# Shaping a minibinder for a PaaI family thioesterase

The target is a PaaI family thioesterase from Novosphingobium.

Target sequence: MILRCEGERSARVRLLDVERRHSNLHGNIHGGVTLAFIDVAMFATTFSVLGPEIYGAVTLDLHNQFIGAGLIGKPLDVVCEVMRETGRMVFLRGTVEQDDNLVSSFLGTLRKPSAR

Starting minibinder: QKKLSPALFEVALMGRLANAVAGIAKSSGGGDKEAVKAILEDLIESLEEMLSSGDDAYNSKEFKKEAKKAIKYFRKLIKEIQ

Backbone model:
Amino acid sequence: MILRCEGERSARVRLLDVERRHSNLHGNIHGGVTLAFIDVAMFATTFSVLGPEIYGAVTLDLHNQFIGAGLIGKPLDVVCEVMRETGRMVFLRGTVEQDDNLVSSFLGTLRKPSAR
Amino acid sequence: QKKLSPALFEVALMGRLANAVAGIAKSSGGGDKEAVKAILEDLIESLEEMLSSGDDAYNSKEFKKEAKKAIKYFRKLIKEIQ
């Protein structure tokens, strides 16, 4: 898994997928797995943009629109941007891509950890 | 300057992904369990490659400690899914 900052408010997170030996010739990535990766990418982008104080942030919502098939055996990229930060919330948007093929688009919200 | 090292941050993200996909496997039927196991095995293999790479980015004591802890944890998650 590789993180690259691509702007002041955005990052690209890549999951390198290992080819499965007998089931991945024509396999699609499960939708639940893609959503889990988007959640990780939202956190990673927010951490990169806002710094370590958001450690412990939790996802409040994730709205995802599947557009194309995600394929096992290829890297999966999430390009994610922090749209706005408030006192308690971080609003994000992004896309999921493989080899310039659009897999999905999404909006998400993180809740910052409580100060203690 | 104020960021965690890239290597340590990568281990933290792998941990977050592992927890999320393990949660999916526990709440779903058998189909998702095999996909989740494959992801956890891929994360373990990635960490093992990092530990053996000789790359300066992956050579710190802190990284090696956290990477080894993560590998043990991911193996535990795989057993719990089975």

Every structure and effect on binding described here is a computed estimate, not a measurement.

## The first helix and the target's N-terminus

In the binder's first helix, Phe9 lies against the target's Leu3, Ala44 and Phe47, while Glu10 grazes the target's Met1. Would swapping Phe9 to Glu and Glu10 to Phe give weaker or stronger binding than the parent, the best design so far?

Weaker, according to the prediction, and the mutant cannot be placed reliably on the target. Putting a charge against a nonpolar patch is a plausible cause, but the two swaps cannot be judged separately here.

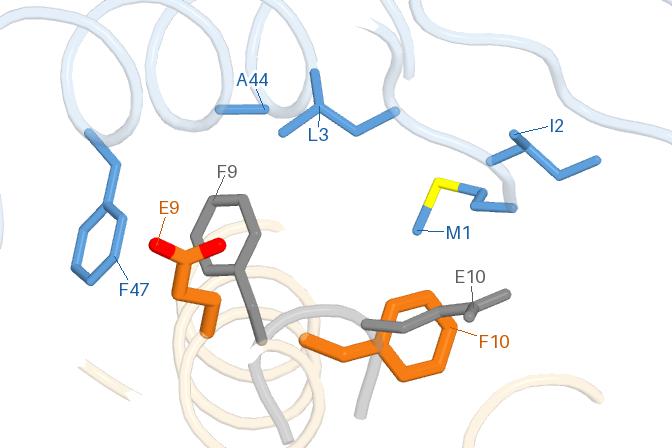
The binder's Phe9 to Glu and Glu10 to Phe, with old side chains in gray, new ones in orange, and the target's Met1, Ile2, Leu3, Ala44 and Phe47 in blue. Only one of the repeated predictions is pictured each time, with dashes for its possible hydrogen bonds; the discussion ignores those that don't recur across predictions.

Does swapping the binder's Glu10 to Asp, shortening the side chain that grazes the target's Met1, damage the interface?

No, predicted binding holds, although the mutant's placement is uncertain. Asp keeps the charge, and there is probably little contact to lose. The parent stays.

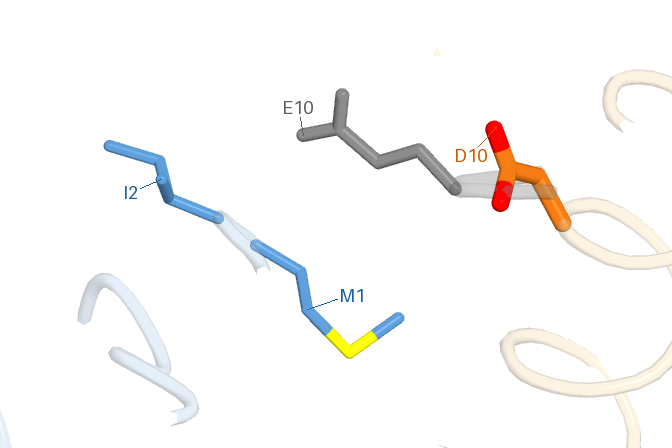
The binder's Glu10 to Asp, with the target's Met1 and Ile2.

## The two helices near the target's Val18 and Ala36

Asp42, in the binder's second helix, rests on the target's Val18. Does binding drop with Asp42 to Ala?

No, it holds steady in the model, and the parent is unchanged. Ala42 makes no lasting contact, which suggests that an acid against a nonpolar valine contributes little.

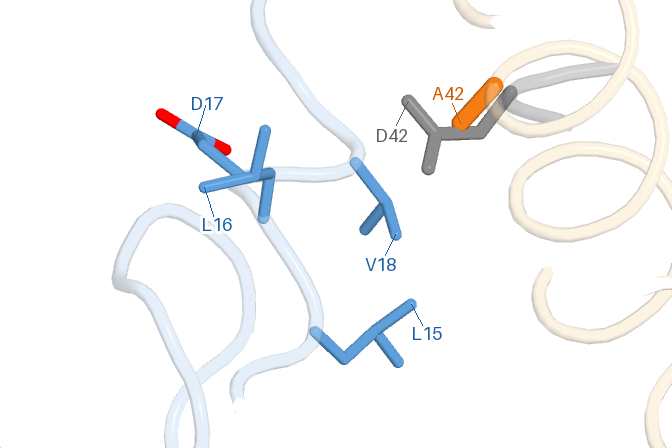
The binder's Asp42 to Ala, with the target's Leu15, Leu16, Asp17 and Val18.

Leu17, in the binder's first helix, sits against the target's helical Ala36 and Val40. Which way does binding move with Leu17 to Ile?

Downward, the prediction says, and no dependable arrangement of the complex emerges. Ile is the same size as Leu but branches next to the backbone, which may suit both the helix and this surface less well. Leu17 stays.

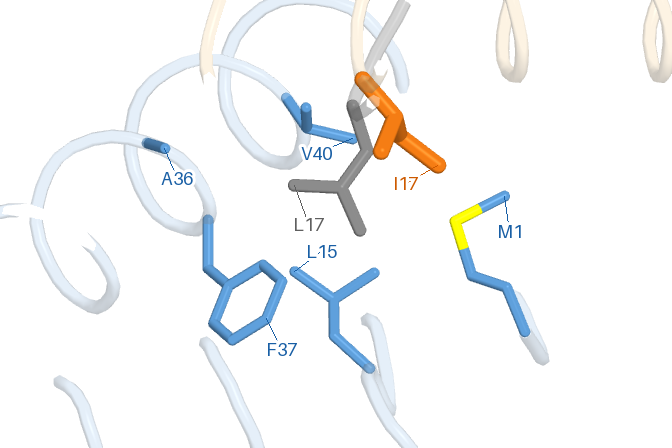
The binder's Leu17 to Ile, with the target's Met1, Leu15, Ala36, Phe37 and Val40.

Gly31, in the binder's second helix, has no regular partner on the target. Does binding rise after Gly31 to Asn?

No, it is expected to stay flat. Asn31 finds no partner either, so the position seems to lie outside the interface. The binder's Phe9 loses touch with the target's Leu3 at no evident cost, and the swap is not kept.

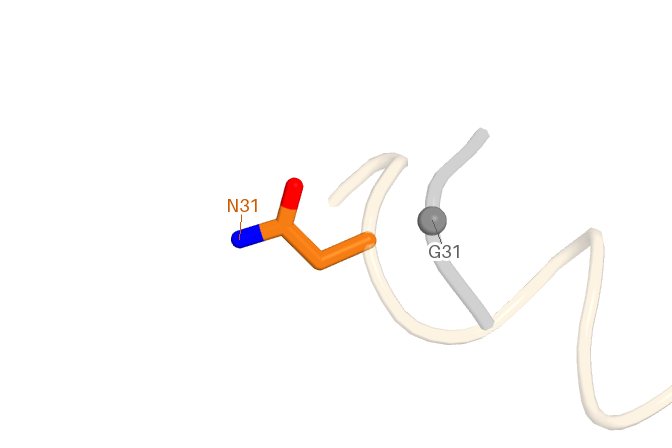
The binder's Gly31 to Asn, with no target residue close enough to be drawn.

Val21, in the binder's first helix, only brushes the target's Ala36. Would the Val21 to Leu mutant bind more weakly or more strongly than the parent?

More strongly, by prediction, and it becomes the parent. Leu21 settles against both Val33 and Ala36 of the target. Its extra reach probably fills a nonpolar gap that Val leaves open.

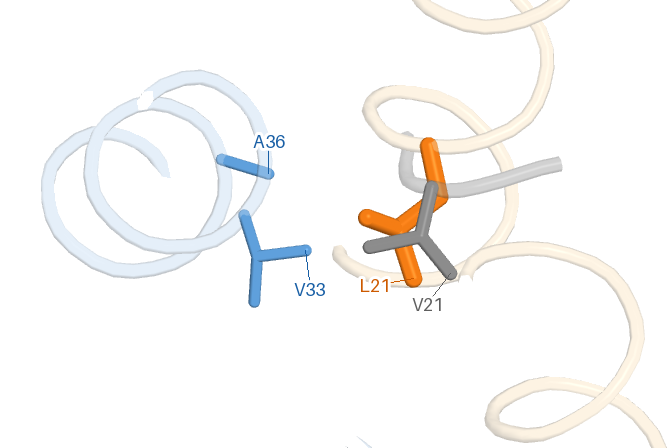
The binder's Val21 to Leu, with the target's Val33 and Ala36.

## Along the edges of the interface

With Leu21 in place, the binder's Glu10 still just grazes the target's Met1. Does Glu10 to Phe, on its own, damage the interface?

Yes, predicted binding suffers, and the swap is dropped. The model cannot settle on how this mutant sits, so there are no contacts to explain the loss.

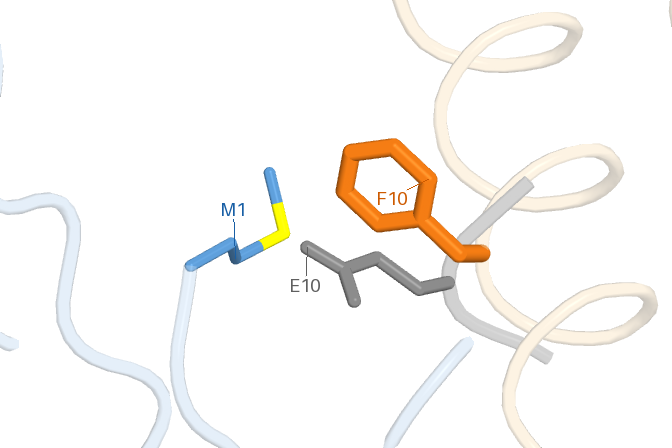
The binder's Glu10 to Phe, with the target's Met1.

In the binder's second helix, Ala35 touches the target's His30, and Asp42 now forms a salt bridge with the target's Arg21. Does binding drop with Ala35 to Gln and Asp42 to Ser together?

No, it climbs in the prediction, and both swaps pass into the parent. Gln35 hydrogen-bonds to the backbone of the target's Asn28 and His30 and lies against its Ile29, His30 and Ile72. Ser42 only skims the target's Asp17 and Val18, while the binder's Glu45 takes over the salt bridge to Arg21.

A long amide suits a loop with exposed backbone groups, so Gln35 may anchor this end of the binder. Neither swap is tested alone, however, and the credit belongs to the pair.

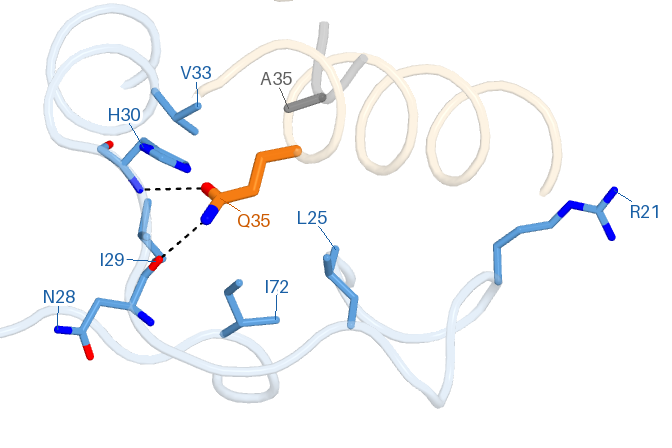
The binder's Ala35 to Gln, with the target's Arg21, Leu25, Asn28, Ile29, His30, Val33 and Ile72.

Glu41, in the same binder helix, hydrogen-bonds to His22 in a target loop. Which way does binding move with Glu41 to Asp?

Nowhere; the computed binding stays flat and the parent stands. Asp41 touches the target's His22 without the hydrogen bond. Meanwhile, the binder's Ser42 moves against the target's Val18, and its Phe9 leaves the target's Leu3. The lost bond seems to be worth little.

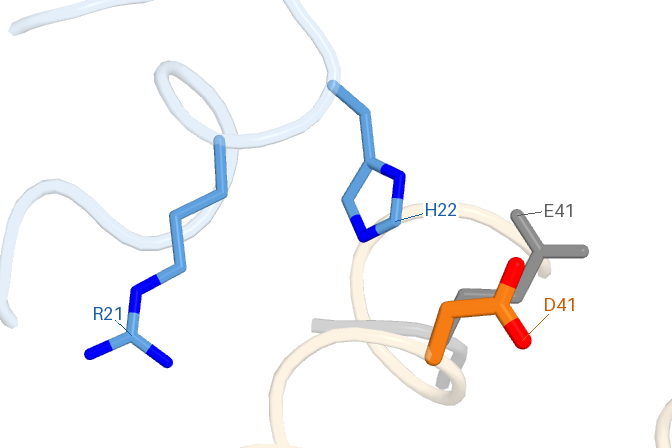
The binder's Glu41 to Asp, with the target's Arg21 and His22.

Does binding rise if the binder's Glu41, with its bond to the target's His22, is swapped to the small, uncharged Ser?

No, it is again predicted to stay flat, so Glu41 remains. Ser41 has no persistent contact, and the binder's Glu45 nestles less closely against the target's Arg21. Water probably replaces a polar contact at this edge easily.

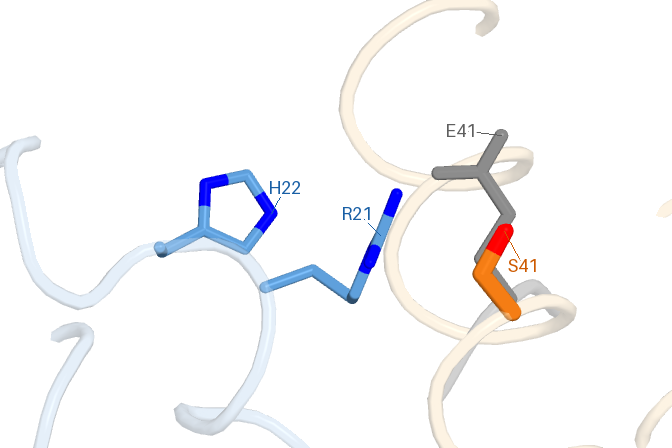
The binder's Glu41 to Ser, with the target's Arg21 and His22.

## Binder positions 10 and 14

The parent now carries Leu21, Gln35 and Ser42, and its Glu10 still makes only glancing contact with the target's Met1. Would Glu10 to Phe make this design bind more weakly or more strongly?

Much more strongly, the model predicts, and this mutant becomes the parent. Phe10 covers the target's Met1, Ile2 and Leu3, a nonpolar stretch well suited to an aromatic ring.

The binder also shifts. Its Leu4 moves from the target's Phe47 to Tyr55, its Pro6 takes up Phe47, and its Met14 reaches the target's Met1. Its Phe9 leaves the target's Leu3 and Ala44. The same swap lowers predicted binding before Gln35 and Ser42 are present, so that pair may steady the binder enough for the ring to find its place.

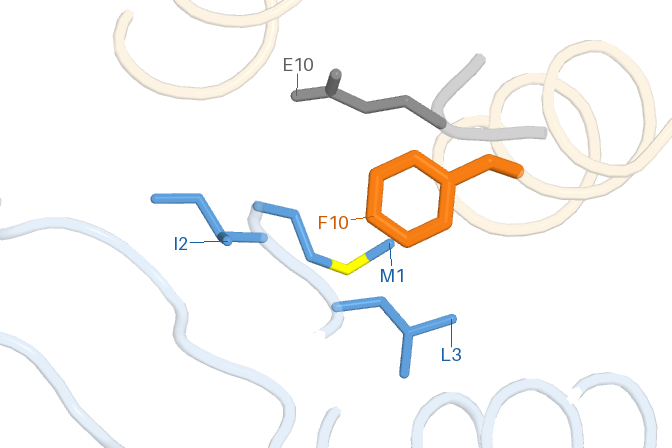
The binder's Glu10 to Phe, with the target's Met1, Ile2 and Leu3.

The binder's Phe10 now spans the target's Met1, Ile2 and Leu3. Does Phe10 to Ala damage the interface?

Yes, predicted binding suffers badly. Ala10 holds on to none of them, and the binder's Pro6, Met14 and Leu17 lose the target's Phe47, Met1 and Phe37, respectively. A few contacts form elsewhere without making up the loss. The ring appears to hold the helix in position, and it stays.

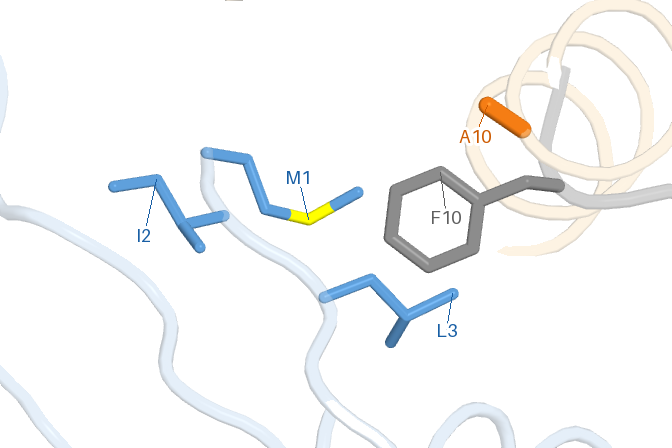
The binder's Phe10 to Ala, with the target's Met1, Ile2 and Leu3.

One helical turn along, the binder's Met14 leans on the target's Met1. Does binding drop with Met14 to Tyr?

Yes, it drops sharply in the model, so Met14 is retained. Tyr14 still meets the target's Met1, but the binder's Phe10 no longer does, and its Pro6 and Leu17 also lose partners. The rigid ring may crowd Phe10 where flexible Met can share the space.

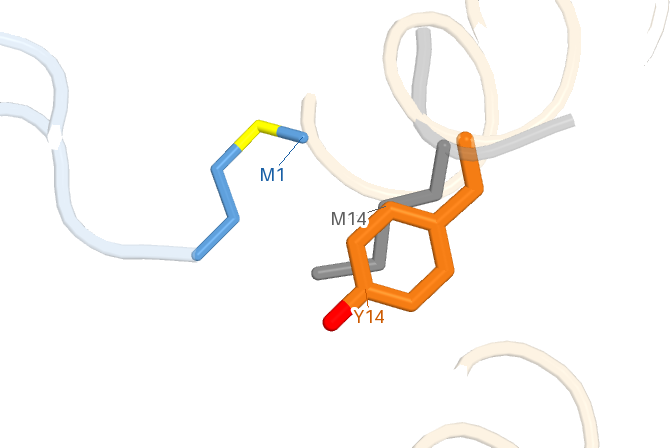
The binder's Met14 to Tyr, with the target's Met1.

## The two ends of the first helix

The binder's Ser5, in the loop before the first helix, brushes the target's Phe47. At the far end, its Ile24 fits against the target's His30, Gly32 and Val33. Which way does binding move with Ser5 to Arg and Ile24 to Trp?

Steeply downward, by prediction, and both are discarded. Arg5 makes no stable contact, and Trp24 touches the same three residues as Ile. The binder's Leu4, Phe10 and Met14 lose the target's Tyr55, Ile2 and Met1, respectively. The bulky Trp could be levering the helix out of place, but Arg5 may also be responsible.

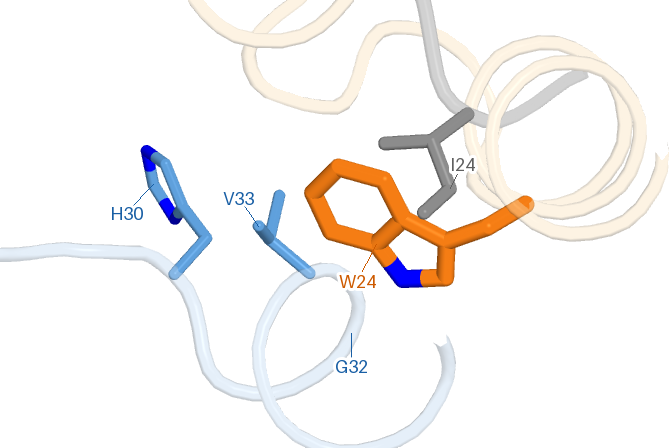
The binder's Ile24 to Trp, with the target's His30, Gly32 and Val33.

Does binding rise after the binder's Ile24 is swapped to Val, one carbon smaller, against the target's His30, Gly32 and Val33?

No, the predicted binding falls a long way. Val24 reaches only Gly32, and the binder's distant Pro6, Phe10 and Met14 each lose a contact. That one carbon seems to help seat the entire helix, so Ile24 stays.

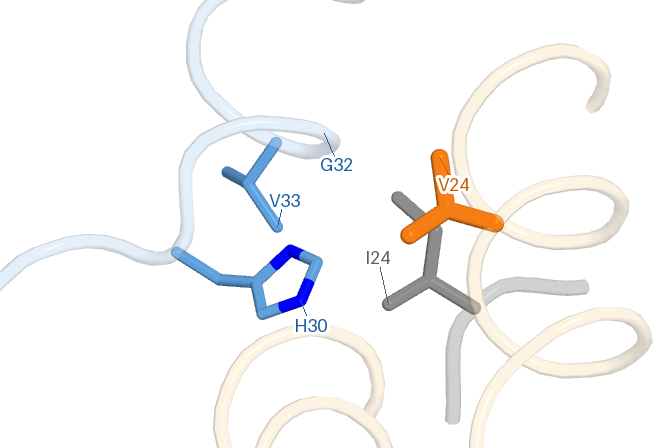
The binder's Ile24 to Val, with the target's His30, Gly32 and Val33.

## Around the target's Phe43 and Phe47

The binder's Phe9 now sits among the target's Phe43, Phe47, Ile54 and Tyr55. Would the Phe9 to Tyr mutant bind more weakly or more strongly than the parent?

More strongly, the prediction indicates, making it the new parent. Tyr9 keeps Phe47, Ile54 and Tyr55 but gives up Phe43. The ring still suits this aromatic cluster, though no new hydrogen bond appears and the contacts do not explain the gain.

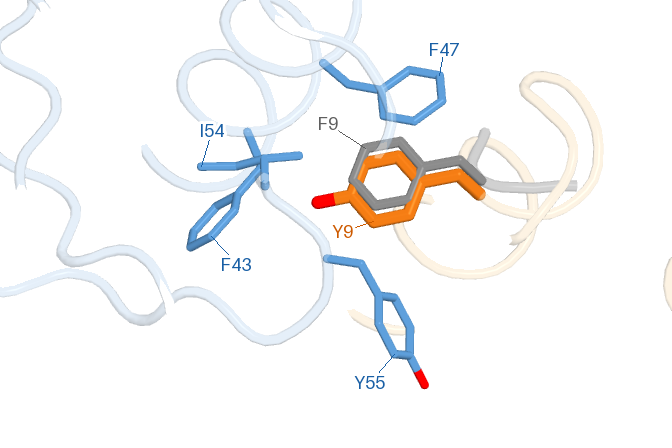
The binder's Phe9 to Tyr, with the target's Phe43, Phe47, Ile54 and Tyr55.

Leu13, in the binder's first helix, rests on the target's Phe43 and Ala44. Does Leu13 to Ile damage the interface?

Yes, modelled binding suffers heavily, and Leu13 is kept. Ile13 retains Ala44 but trades Phe43 for the target's Met1, and the binder's Ile24 slips off the target's His30. As at binder position 17, branching near the backbone probably gives the wrong shape.

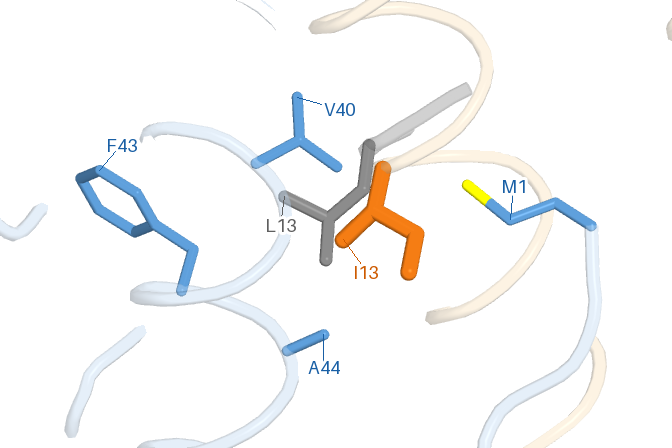
The binder's Leu13 to Ile, with the target's Met1, Val40, Phe43 and Ala44.

## The rim near the target's His22 and Tyr55

Lys37, in the binder's second helix, has no consistent contact with the target. Does binding drop with Lys37 to Ile?

No, it is expected to hold steady, and the parent is unchanged. Ile37 just reaches the target's His22, which the binder's Ala38 now also touches. These peripheral contacts probably bury too little surface to matter.

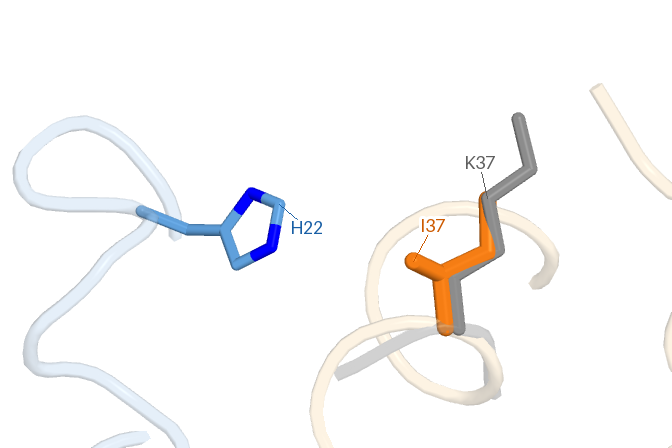
The binder's Lys37 to Ile, with the target's His22.

Leu4, in the binder's opening loop, lies on the target's Tyr55. Which way does binding move with Leu4 to Ile?

Neither way; the prediction is level, so Leu4 stays. Ile4 touches the target's Phe47 as well as Tyr55, and the binder's Ala38 meets the target's His22. A loop can presumably accommodate a change in branching more easily than a closely fitted helix.

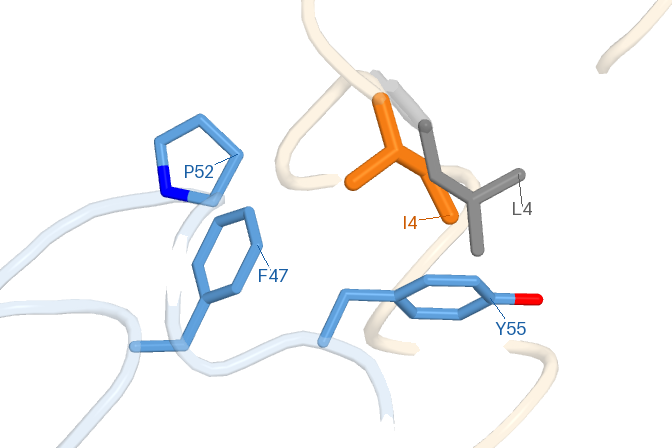
The binder's Leu4 to Ile, with the target's Phe47, Pro52 and Tyr55.

## What the target asks of a binder

The best design carries Phe9 to Tyr, Glu10 to Phe, Val21 to Leu, Ala35 to Gln and Asp42 to Ser. It has a confidently modelled interface and is predicted to bind far better than the start.

Final minibinder: QKKLSPALYFVALMGRLANALAGIAKSSGGGDKEQVKAILESLIESLEEMLSSGDDAYNSKEFKKEAKKAIKYFRKLIKEIQ

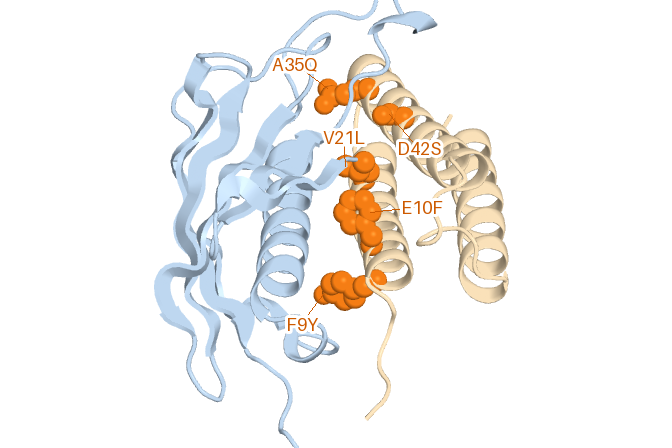
The whole final complex, with the target in pale blue, the binder in pale orange and side chains that differ from the start as orange spheres.

The predictions favor a closely fitted, largely nonpolar face on the binder's first helix. At one end, Tyr9 meets the target's Phe47, Ile54 and Tyr55, while Phe10 and a flexible Met14 cover the target's N-terminus. Leucines at binder positions 13, 17 and 21 follow the target's helical surface from Ala44 to Val33, and Ile24 finishes the row at the target's His30 and Gly32. Beside them, the binder's Arg16 forms a salt bridge with the target's Asp39, though no swap tests its value.

On the second helix, the predictions favor the polar pair Gln35 and Ser42. In the final model, Gln35 hydrogen-bonds to the backbone of the target's Asn28 and His30, Ser42 bonds to that of the target's Leu16, and the binder's Glu45 pairs with the target's Arg20. Phe10 helps only once Gln35 and Ser42 are present, so an unfavorable swap can deserve another try after the interface changes.

Binder positions 4, 31, 37 and 41 tolerate the swaps tried but gain nothing from them. The predictions argue against Ile at 13 or 17, Tyr at 14, and shrinking Phe10 to Ala or Ile24 to Val. Glu9 and the combination of Arg5 with Trp24 also look unpromising, although these appear only in double mutants.